Client: A tryptophan sits in the site on my target, an MGMT family protein from Desulfuromonadales, beside an arginine-bearing loop and a helical stretch of acidic and greasy residues. I have a nanobody designed for that surface.

Target sequence, possibly a single domain: MAEKKTGLLFQCIYTLVKQIPPGYVCSYGCLAQKVGCTARTVGFALSALPARNDVPWQRIVNSRGMISPRADGGRHQLQRDLLEIEGVCFDGTNRIDLIAHGWNFP

Starting nanobody: QVQLVESGGGLVQAGGSLRLSCAASGITVEKNAMAWYRQDPGKQRALVARIFAGGRIYYDDSVKGRFTISRDNAKNTVHLQMNSLKPEDTAVYYCNAVEVRYRLPYWGQGTQVTVSS

Here is the predicted structure of the unmutated complex.
Amino acid sequence: MAEKKTGLLFQCIYTLVKQIPPGYVCSYGCLAQKVGCTARTVGFALSALPARNDVPWQRIVNSRGMISPRADGGRHQLQRDLLEIEGVCFDGTNRIDLIAHGWNFP
Amino acid sequence: QVQLVESGGGLVQAGGSLRLSCAASGITVEKNAMAWYRQDPGKQRALVARIFAGGRIYYDDSVKGRFTISRDNAKNTVHLQMNSLKPEDTAVYYCNAVEVRYRLPYWGQGTQVTVSS
């Protein structure tokens, strides 16, 4: 029962992330506002995903449209690869145009 | 289980050519993103070339016009044809697969490419 409340919060986060279609992104802060939690909590929930998962965690970026600078080199590259596979473009400063690719939840 | 096995590395003189091969099992090269990465001593792995499931190809600027990535769907194998090799191309080369459905990367053990002056 103690784990149940944390699990429900994380599942809410994952459910919203699953609504983001391929080719679109959302910031940690924007998602956190929709859930009613902090951007740090969103980051923690995404880092808690098992290696094999069906949650499109790659679609969450920082408010500057960048992949988090704290990600290690392997995870940072994987996130970029997954986004590029979906057709997301990075500009010459490694930023995603959030007007073009940003997701607005209904 | 997914397995990627690289071959074709070796020692070659500058200006020469090598053909790297990556034999895949447990994953279909046609249906997933396949890539070659390189790792220089003391550095992180860097993307060299990628072939996407739909056939679109990406090359790092440093290898455009010299390297060609391709796949043989019948043999479930990905290749990197490396022409006009330079000493700067010396690195361990890794085959990479991204299973897009589950956001999972897979890596081979690497093959050494050494380009002498």
């Amino acid at each position: 029962m103690a784990e149940k409340k944390t699990g429900l919060l994380f599942q809410c986060i994952y459910t919203l992330v699953k609504q983001i279609p391929p080719g679109y992104v959302c910031s940690y802060g924007c998602l956190a506002q929709k859930v009613g939690c902090t951007a740090r909590t969103v980051g923690f929930a995404l880092s808690a995903l098992p290696a094999r998962n069906d949650v499109p965690w790659q679609r969450i970026v920082n408010s500057r449209g960048m992949i988090s600078p704290r990600a290690d080199g392997g995870r940072h590259q994987l996130q970029r690869d997954l986004l590029e596979i979906e057709g997301v473009c990075f500009d010459g400063t490694n930023r995603i145009d959030l007007i073009a690719h940003g997701w607005n939840f209904p | 289980q997914v397995q990627l096995v690289e071959s074709g590395g070796g020692l070659v003189q500058a200006g020469g050519s090598l053909r790297l091969s990556c034999a895949a099992s447990g994953i279909t090269v046609e249906k997933n993103a396949m890539a070659w990465y390189r790792q220089d001593p003391g550095k992180q792995r860097a993307l060299v070339a990628r072939i996407f499931a739909g056939g679109r190809i990406y090359y790092d600027d440093s290898v455009k016009g010299r390297f060609t990535i391709s796949r043989d769907n019948a043999k479930n194998t990905v290749h990197l044809q490396m022409n006009s090799l330079k000493p700067e191309d010396t690195a361990v080369y890794y085959c990479n697969a991204v299973e897009v459905r589950y956001r999972l990367p897979y890596w081979g053990q690497g093959t050494q490419v050494t380009v002498s002056s």

Consultant: Every structure and binding effect here is a computed prediction, not an experimental finding. Numbering runs sequentially along each chain, with no antibody scheme. Each mutant of the nanobody is built on, and compared with, the best design so far, the incumbent.

Client: In CDR3, Tyr102 rests against the target's Arg52. What does Tyr102Glu do?

Consultant: The predicted effect is strongly negative, and no reliable pose emerges. Glutamate could in principle pair with arginine, but the ring's broad surface seems to matter more.

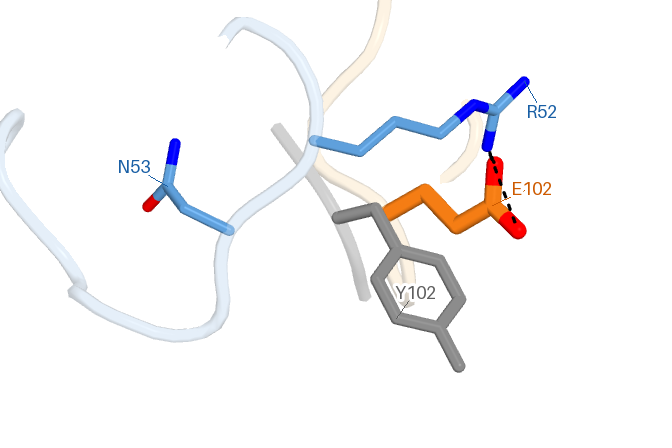
Tyr102Glu near the target's Arg52 and Asn53, with the old side chain gray, the new one orange and target residues blue. In every panel, a dashed line is a polar contact in that particular model; the text counts only contacts that most of the models share.

Client: And Tyr102Asn with Leu104Gly? The leucine lies against the target's Ala51 and Arg52.

Consultant: Again a large negative effect is predicted, with the binder's placement uncertain. Both mutations strip surface from beside that arginine, though their shares cannot be separated.

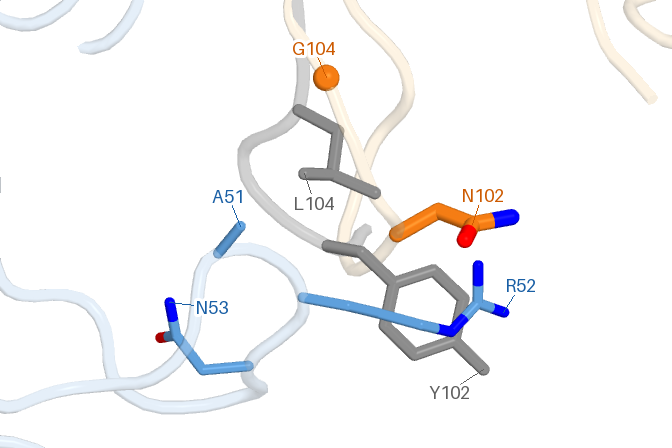
Tyr102Asn and Leu104Gly, laid onto the earlier pose, near the target's Ala51, Arg52 and Asn53.

Client: Take Ala33Met with Arg103Gln. Ala33, in CDR1, touches the target's Ile85. Arg103 lies along target residues Val55 to Gln58 and Leu82, hydrogen bonding to the Val55 backbone and to Gln58.

Consultant: The pair has a strongly negative predicted effect and no dependable pose. Methionine may crowd a snug spot, glutamine may lose the arginine's contacts, or both.

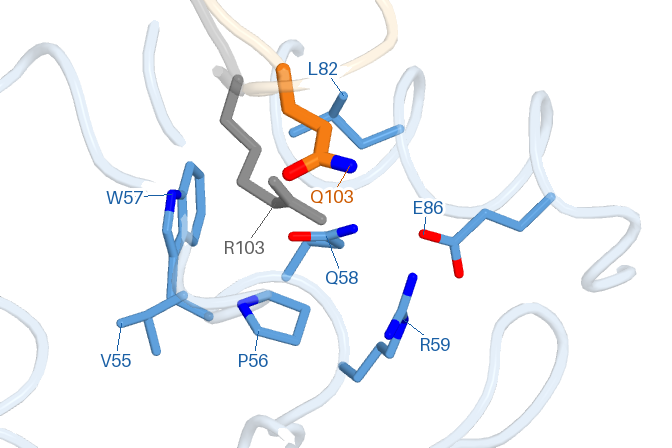
Arg103Gln near the target's Val55 to Arg59 and Leu82.

Client: What about Arg103Lys alone, keeping the charge at that same patch?

Consultant: Its predicted effect is negative, and the docking is uncertain. Charge alone is evidently not enough. Lysine lacks arginine's flat, hydrogen-bonding end, which may be what fits here.

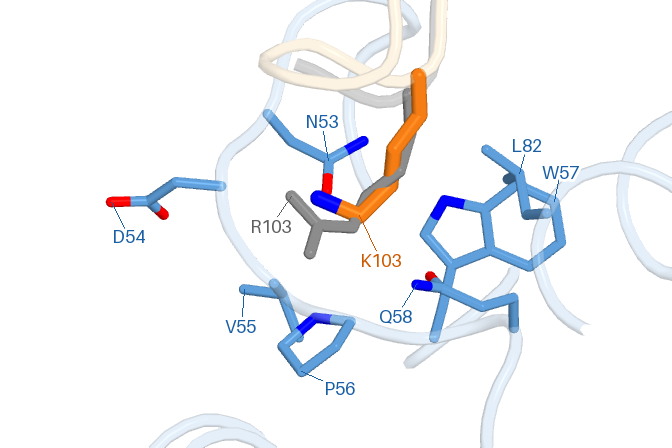
Arg103Lys near the target's Asn53 to Gln58 and Leu82.

Client: In CDR2, Phe52 leans on the target's Ile85. How does Phe52Gly fare?

Consultant: The prediction is negative, without a trustworthy pose. Glycine offers the isoleucine no side chain and may also loosen the loop.

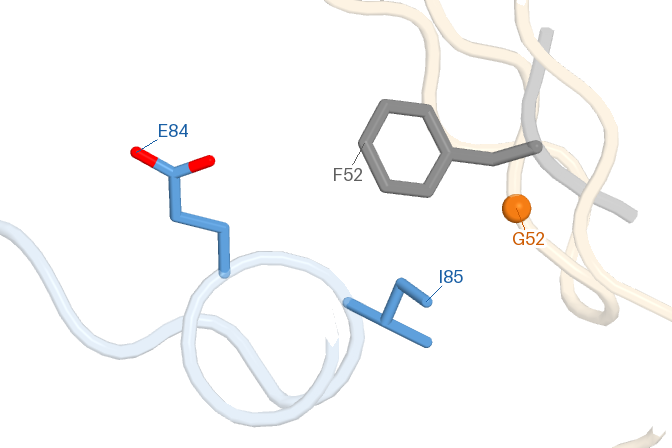
Phe52Gly near the target's Glu84 and Ile85.

Client: Suppose Tyr102Leu and Arg103Tyr come together, changing the contacts with the target's Arg52 and its Trp57 patch.

Consultant: The predicted effect is negative by a wide margin, and the complex has no well-defined arrangement. Disturbing two neighboring contacts may unseat CDR3, but neither mutation can be singled out.

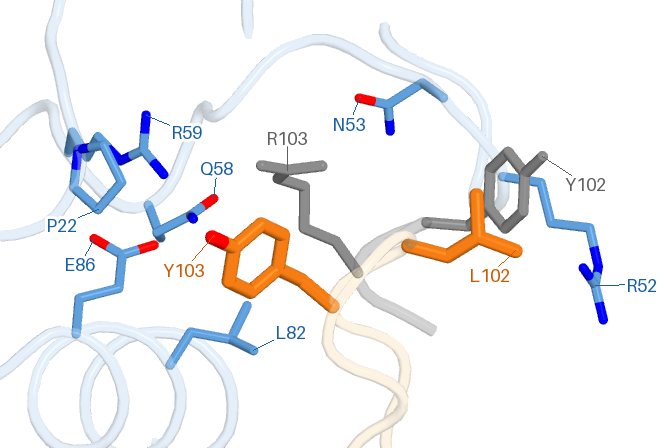
Arg103Tyr and Tyr102Leu near the target's Arg52, Asn53, Gln58 and Leu82.

Client: Pro105 sits against the target's Leu78. What happens with Pro105Ser?

Consultant: The predicted effect is positive, and this mutant becomes the incumbent. Serine only grazes Leu78, and the binder's Val98 loses the target's Leu82. However, the binder's Glu99 gains a salt bridge to the target's Arg52, and Tyr102 forms a backbone-to-backbone hydrogen bond with the target's Asn53. Removing proline's constraint probably lets CDR3 settle against that loop.

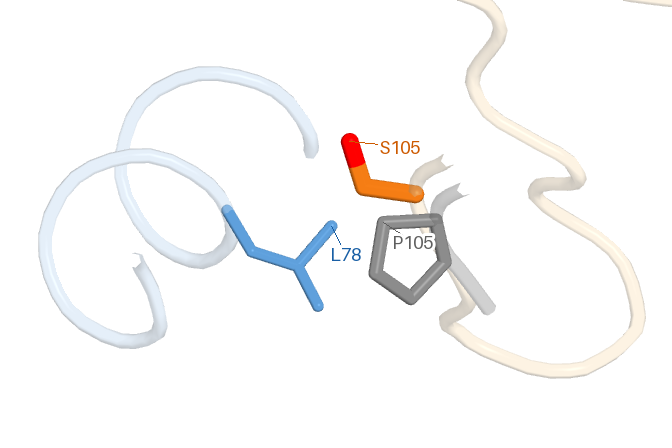
Pro105Ser beside the target's Leu78.

Client: How about Val98Gly with Leu104Trp? The valine now touches the target's Ile85, and the leucine its Ala51 and Arg52.

Consultant: A large negative effect is predicted, with no convincing pose. Glycine may leave a hollow beside Ile85, or tryptophan may be too bulky. The pair cannot tell us which.

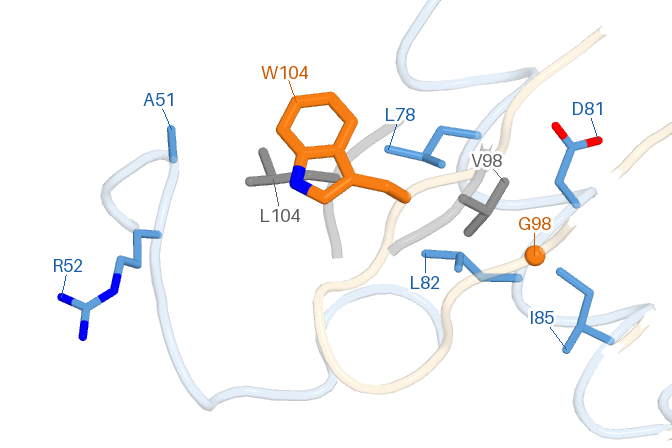
Leu104Trp and Val98Gly near the target's Ala51, Arg52, Leu82 and Ile85.

Client: Arg103 still lies along the target's Val55 to Trp57, close to its like-charged Arg59. What of Arg103His?

Consultant: The predicted effect is neutral, so the incumbent stays. Histidine keeps the bond to the target's Val55 backbone and much of the packing, and trades the Gln58 bond for bonds to Asn53. Tyr102 loses its own bond to the target's Asn53. A flat, polar ring seems an adequate substitute for arginine.

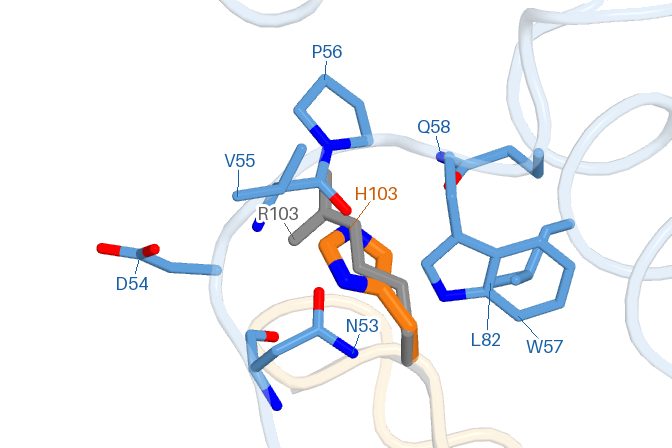
Arg103His near the target's Asn53 to Gln58 and Leu82.

Client: The binder's Tyr58 has no lasting contact with the target. What does Tyr58Lys bring?

Consultant: Predicted binding is about unchanged, and the mutation is not kept. Lysine forms a salt bridge with the target's Glu84, while the binder's Arg50 shifts its packing from the target's Ile85 to Asp81. An exposed ion pair may barely repay the water it displaces.

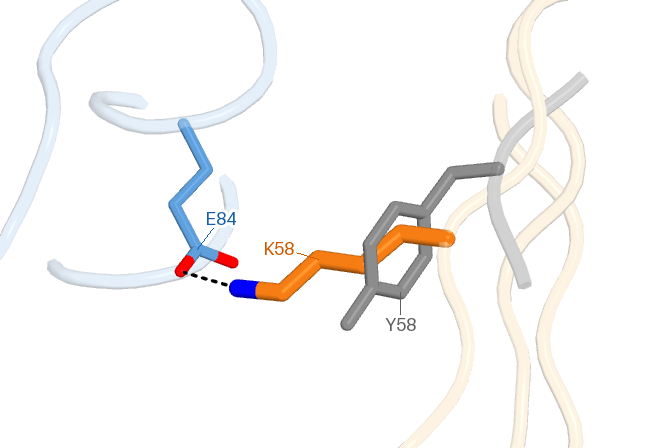
Tyr58Lys beside the target's Glu84.

Client: And Asn96Lys, where the asparagine just brushes the target's Asp81?

Consultant: That has a negative predicted effect. Lysine does form a salt bridge with Asp81, but the binder's Arg50 loses the target's Ile85, and Tyr102 loses the bond to its Asn53. Arg50 already pairs with Asp81 in the starting design, so a second cation may disturb more than it adds.

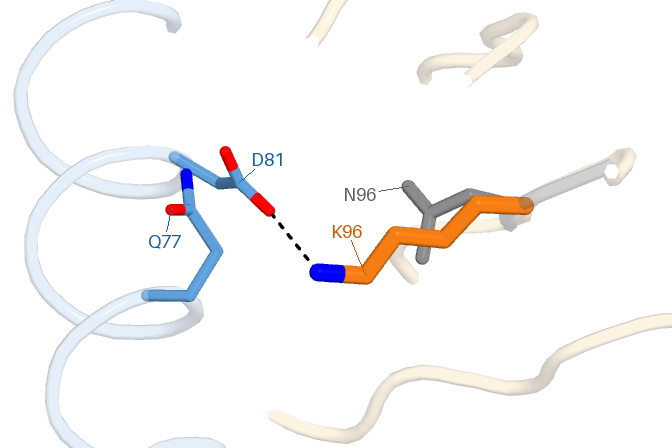
Asn96Lys near the target's Gln77 and Asp81.

Client: What about Leu104Tyr, at the contact with the target's Ala51 and Arg52?

Consultant: The effect is predicted to be positive, making this the incumbent. Tyrosine touches the same two residues, and the binder's Val98 regains the target's Leu82. A longer side chain may fill the space better.

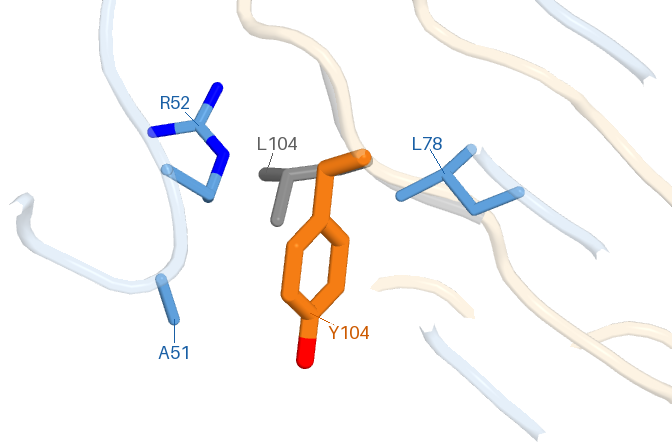
Leu104Tyr near the target's Ala51, Arg52 and Leu78.

Client: Suppose Phe52Asn joins Tyr58Lys. The phenylalanine touches the target's Ile85, and the tyrosine still has no steady partner.

Consultant: Together they have a positive predicted effect, and both are carried forward. Asparagine still contacts Ile85, so a ring is not required. Lys58 and the binder's Arg50 both gain salt bridges to the target's Glu84. Tyr58Lys alone is neutral on an earlier background, so the smaller neighbor may help these charges line up, though that is an inference.

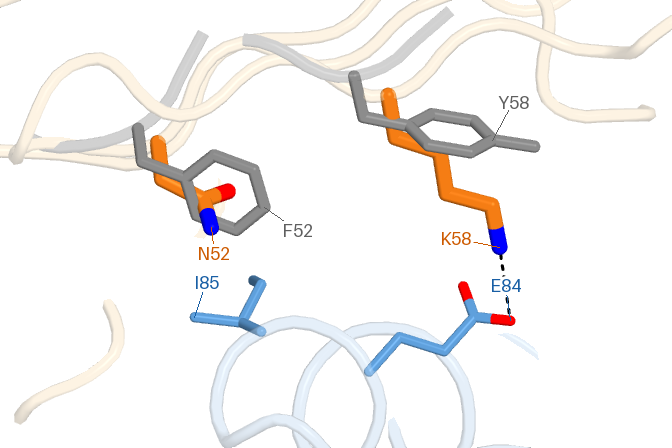
Phe52Asn and Tyr58Lys near the target's Glu84 and Ile85.

Client: With Tyr104 against the target's Ala51 and Arg52, what does Tyr104Met do?

Consultant: Neutral is the prediction, and tyrosine stays. Methionine covers the same residues, and the binder's Tyr106 gains a hydrogen bond to Arg52. Reach and packing seem to count for more here than aromaticity.

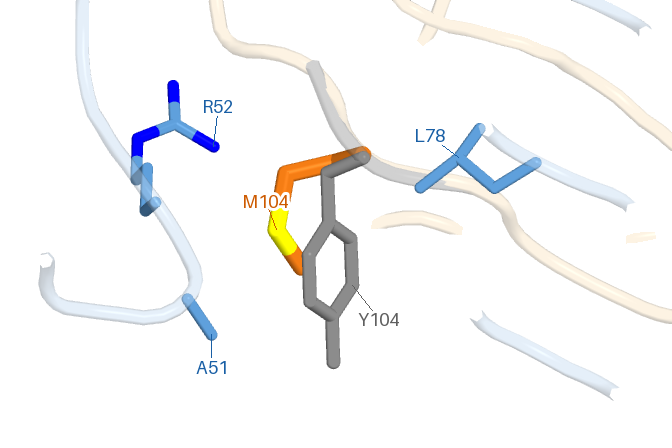
Tyr104Met near the target's Ala51, Arg52 and Leu78.

Client: Consider Gly54Asp, Arg56Lys, Val98Ile and Arg103His together. Gly54 has no steady contact, and Arg56 skims the target's Glu84, Ile85 and Gly87. Val98 touches its Leu82 and Ile85, and Arg103 covers its Trp57 patch.

Consultant: The predicted effect is positive, and all four enter the incumbent. Asp54 and Lys56 make no lasting contacts, while Ile98 sits against the target's Asp81 and Ile85. His103 lies along target residues Asp54 to Gln58, bonds to the backbones of Asn53 and Val55, and bonds to Trp57 through its own backbone. In the framework, Arg45 gains a backbone hydrogen bond to the target's Gln77 as Tyr37 loses its bond there. The closer fit to the loop may help, but histidine alone is neutral on an earlier background, and no single mutation can take the credit.

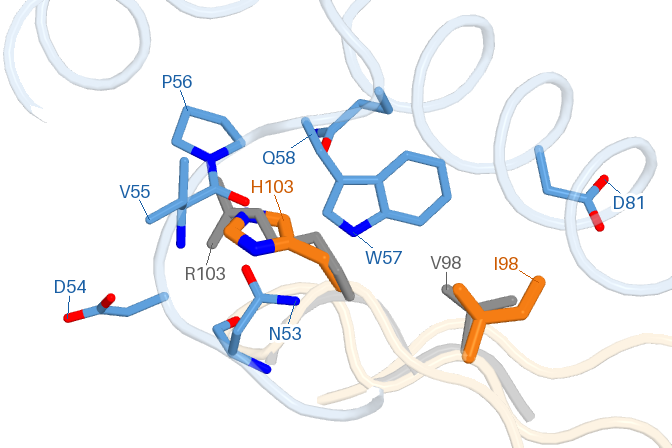
Arg103His and Val98Ile near the target's Asn53 to Gln58 and Asp81.

Client: Given those bonds from His103 to the target's Asn53, Val55 and Trp57, how does His103Pro fare?

Consultant: Here the predicted effect is negative. Proline touches the target's Trp57, Gln58 and Leu82, but those hydrogen bonds vanish, as does Tyr102's. Proline has no hydrogen-bond donor, and packing alone apparently cannot compensate.

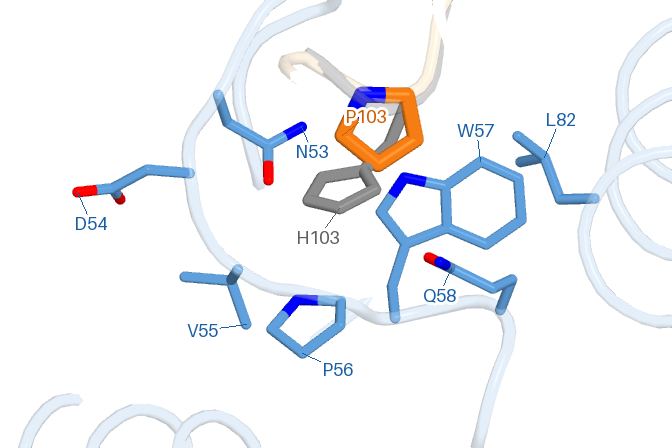
His103Pro near the target's Asn53 to Gln58 and Leu82.

Client: The binder's Arg50 forms salt bridges with the target's Asp81 and Glu84 and touches its Ile85. What about Arg50Phe?

Consultant: A strongly negative effect is predicted. Phenylalanine hardly reaches Ile85, both salt bridges go, and the binder's Arg45 and Tyr106 lose their hydrogen bonds to the target. Leaving two carboxylates without this partner probably destabilizes the wider interface.

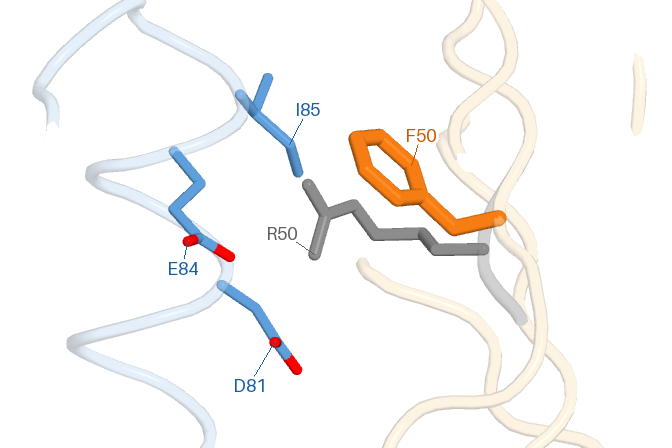
Arg50Phe near the target's Asp81, Glu84 and Ile85.

Client: Which design comes out best overall?

Consultant: The incumbent carrying Phe52Asn, Gly54Asp, Arg56Lys, Tyr58Lys, Val98Ile, Arg103His, Leu104Tyr and Pro105Ser. It is predicted to be far better than the start, with a confidently modelled interface.

Final nanobody: QVQLVESGGGLVQAGGSLRLSCAASGITVEKNAMAWYRQDPGKQRALVARINADGKIKYDDSVKGRFTISRDNAKNTVHLQMNSLKPEDTAVYYCNAIEVRYHYSYWGQGTQVTVSS

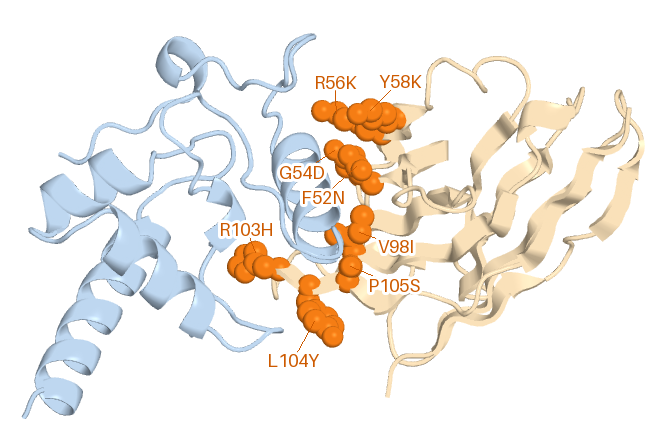
The whole final complex, with the target pale blue, the binder pale orange and side chains that differ from the start as orange spheres.

Client: So what does this target want from a binder?

Consultant: On the target's helix, the predictions favor arginine at binder position 50 to pair with Asp81 and Glu84, supported by Tyr37 and Lys58. The binder's Ala33, Ile98 and Val100 supply compact nonpolar contacts to the target's Ile85.

Along the target's loop, they favor a flat hydrogen-bond donor at 103, histidine or arginine, lying by Val55 to Trp57. The target's Arg52 is best met by tyrosine at 102 and tyrosine or methionine at 104, with polar contacts from Glu99 and Tyr106. Serine is preferred to proline at 105.

They disfavor phenylalanine at binder position 50, glycine at 52, lysine at 96, glutamate at 102, and lysine or proline at 103. A new salt bridge is not automatically a predicted gain, so check what it displaces.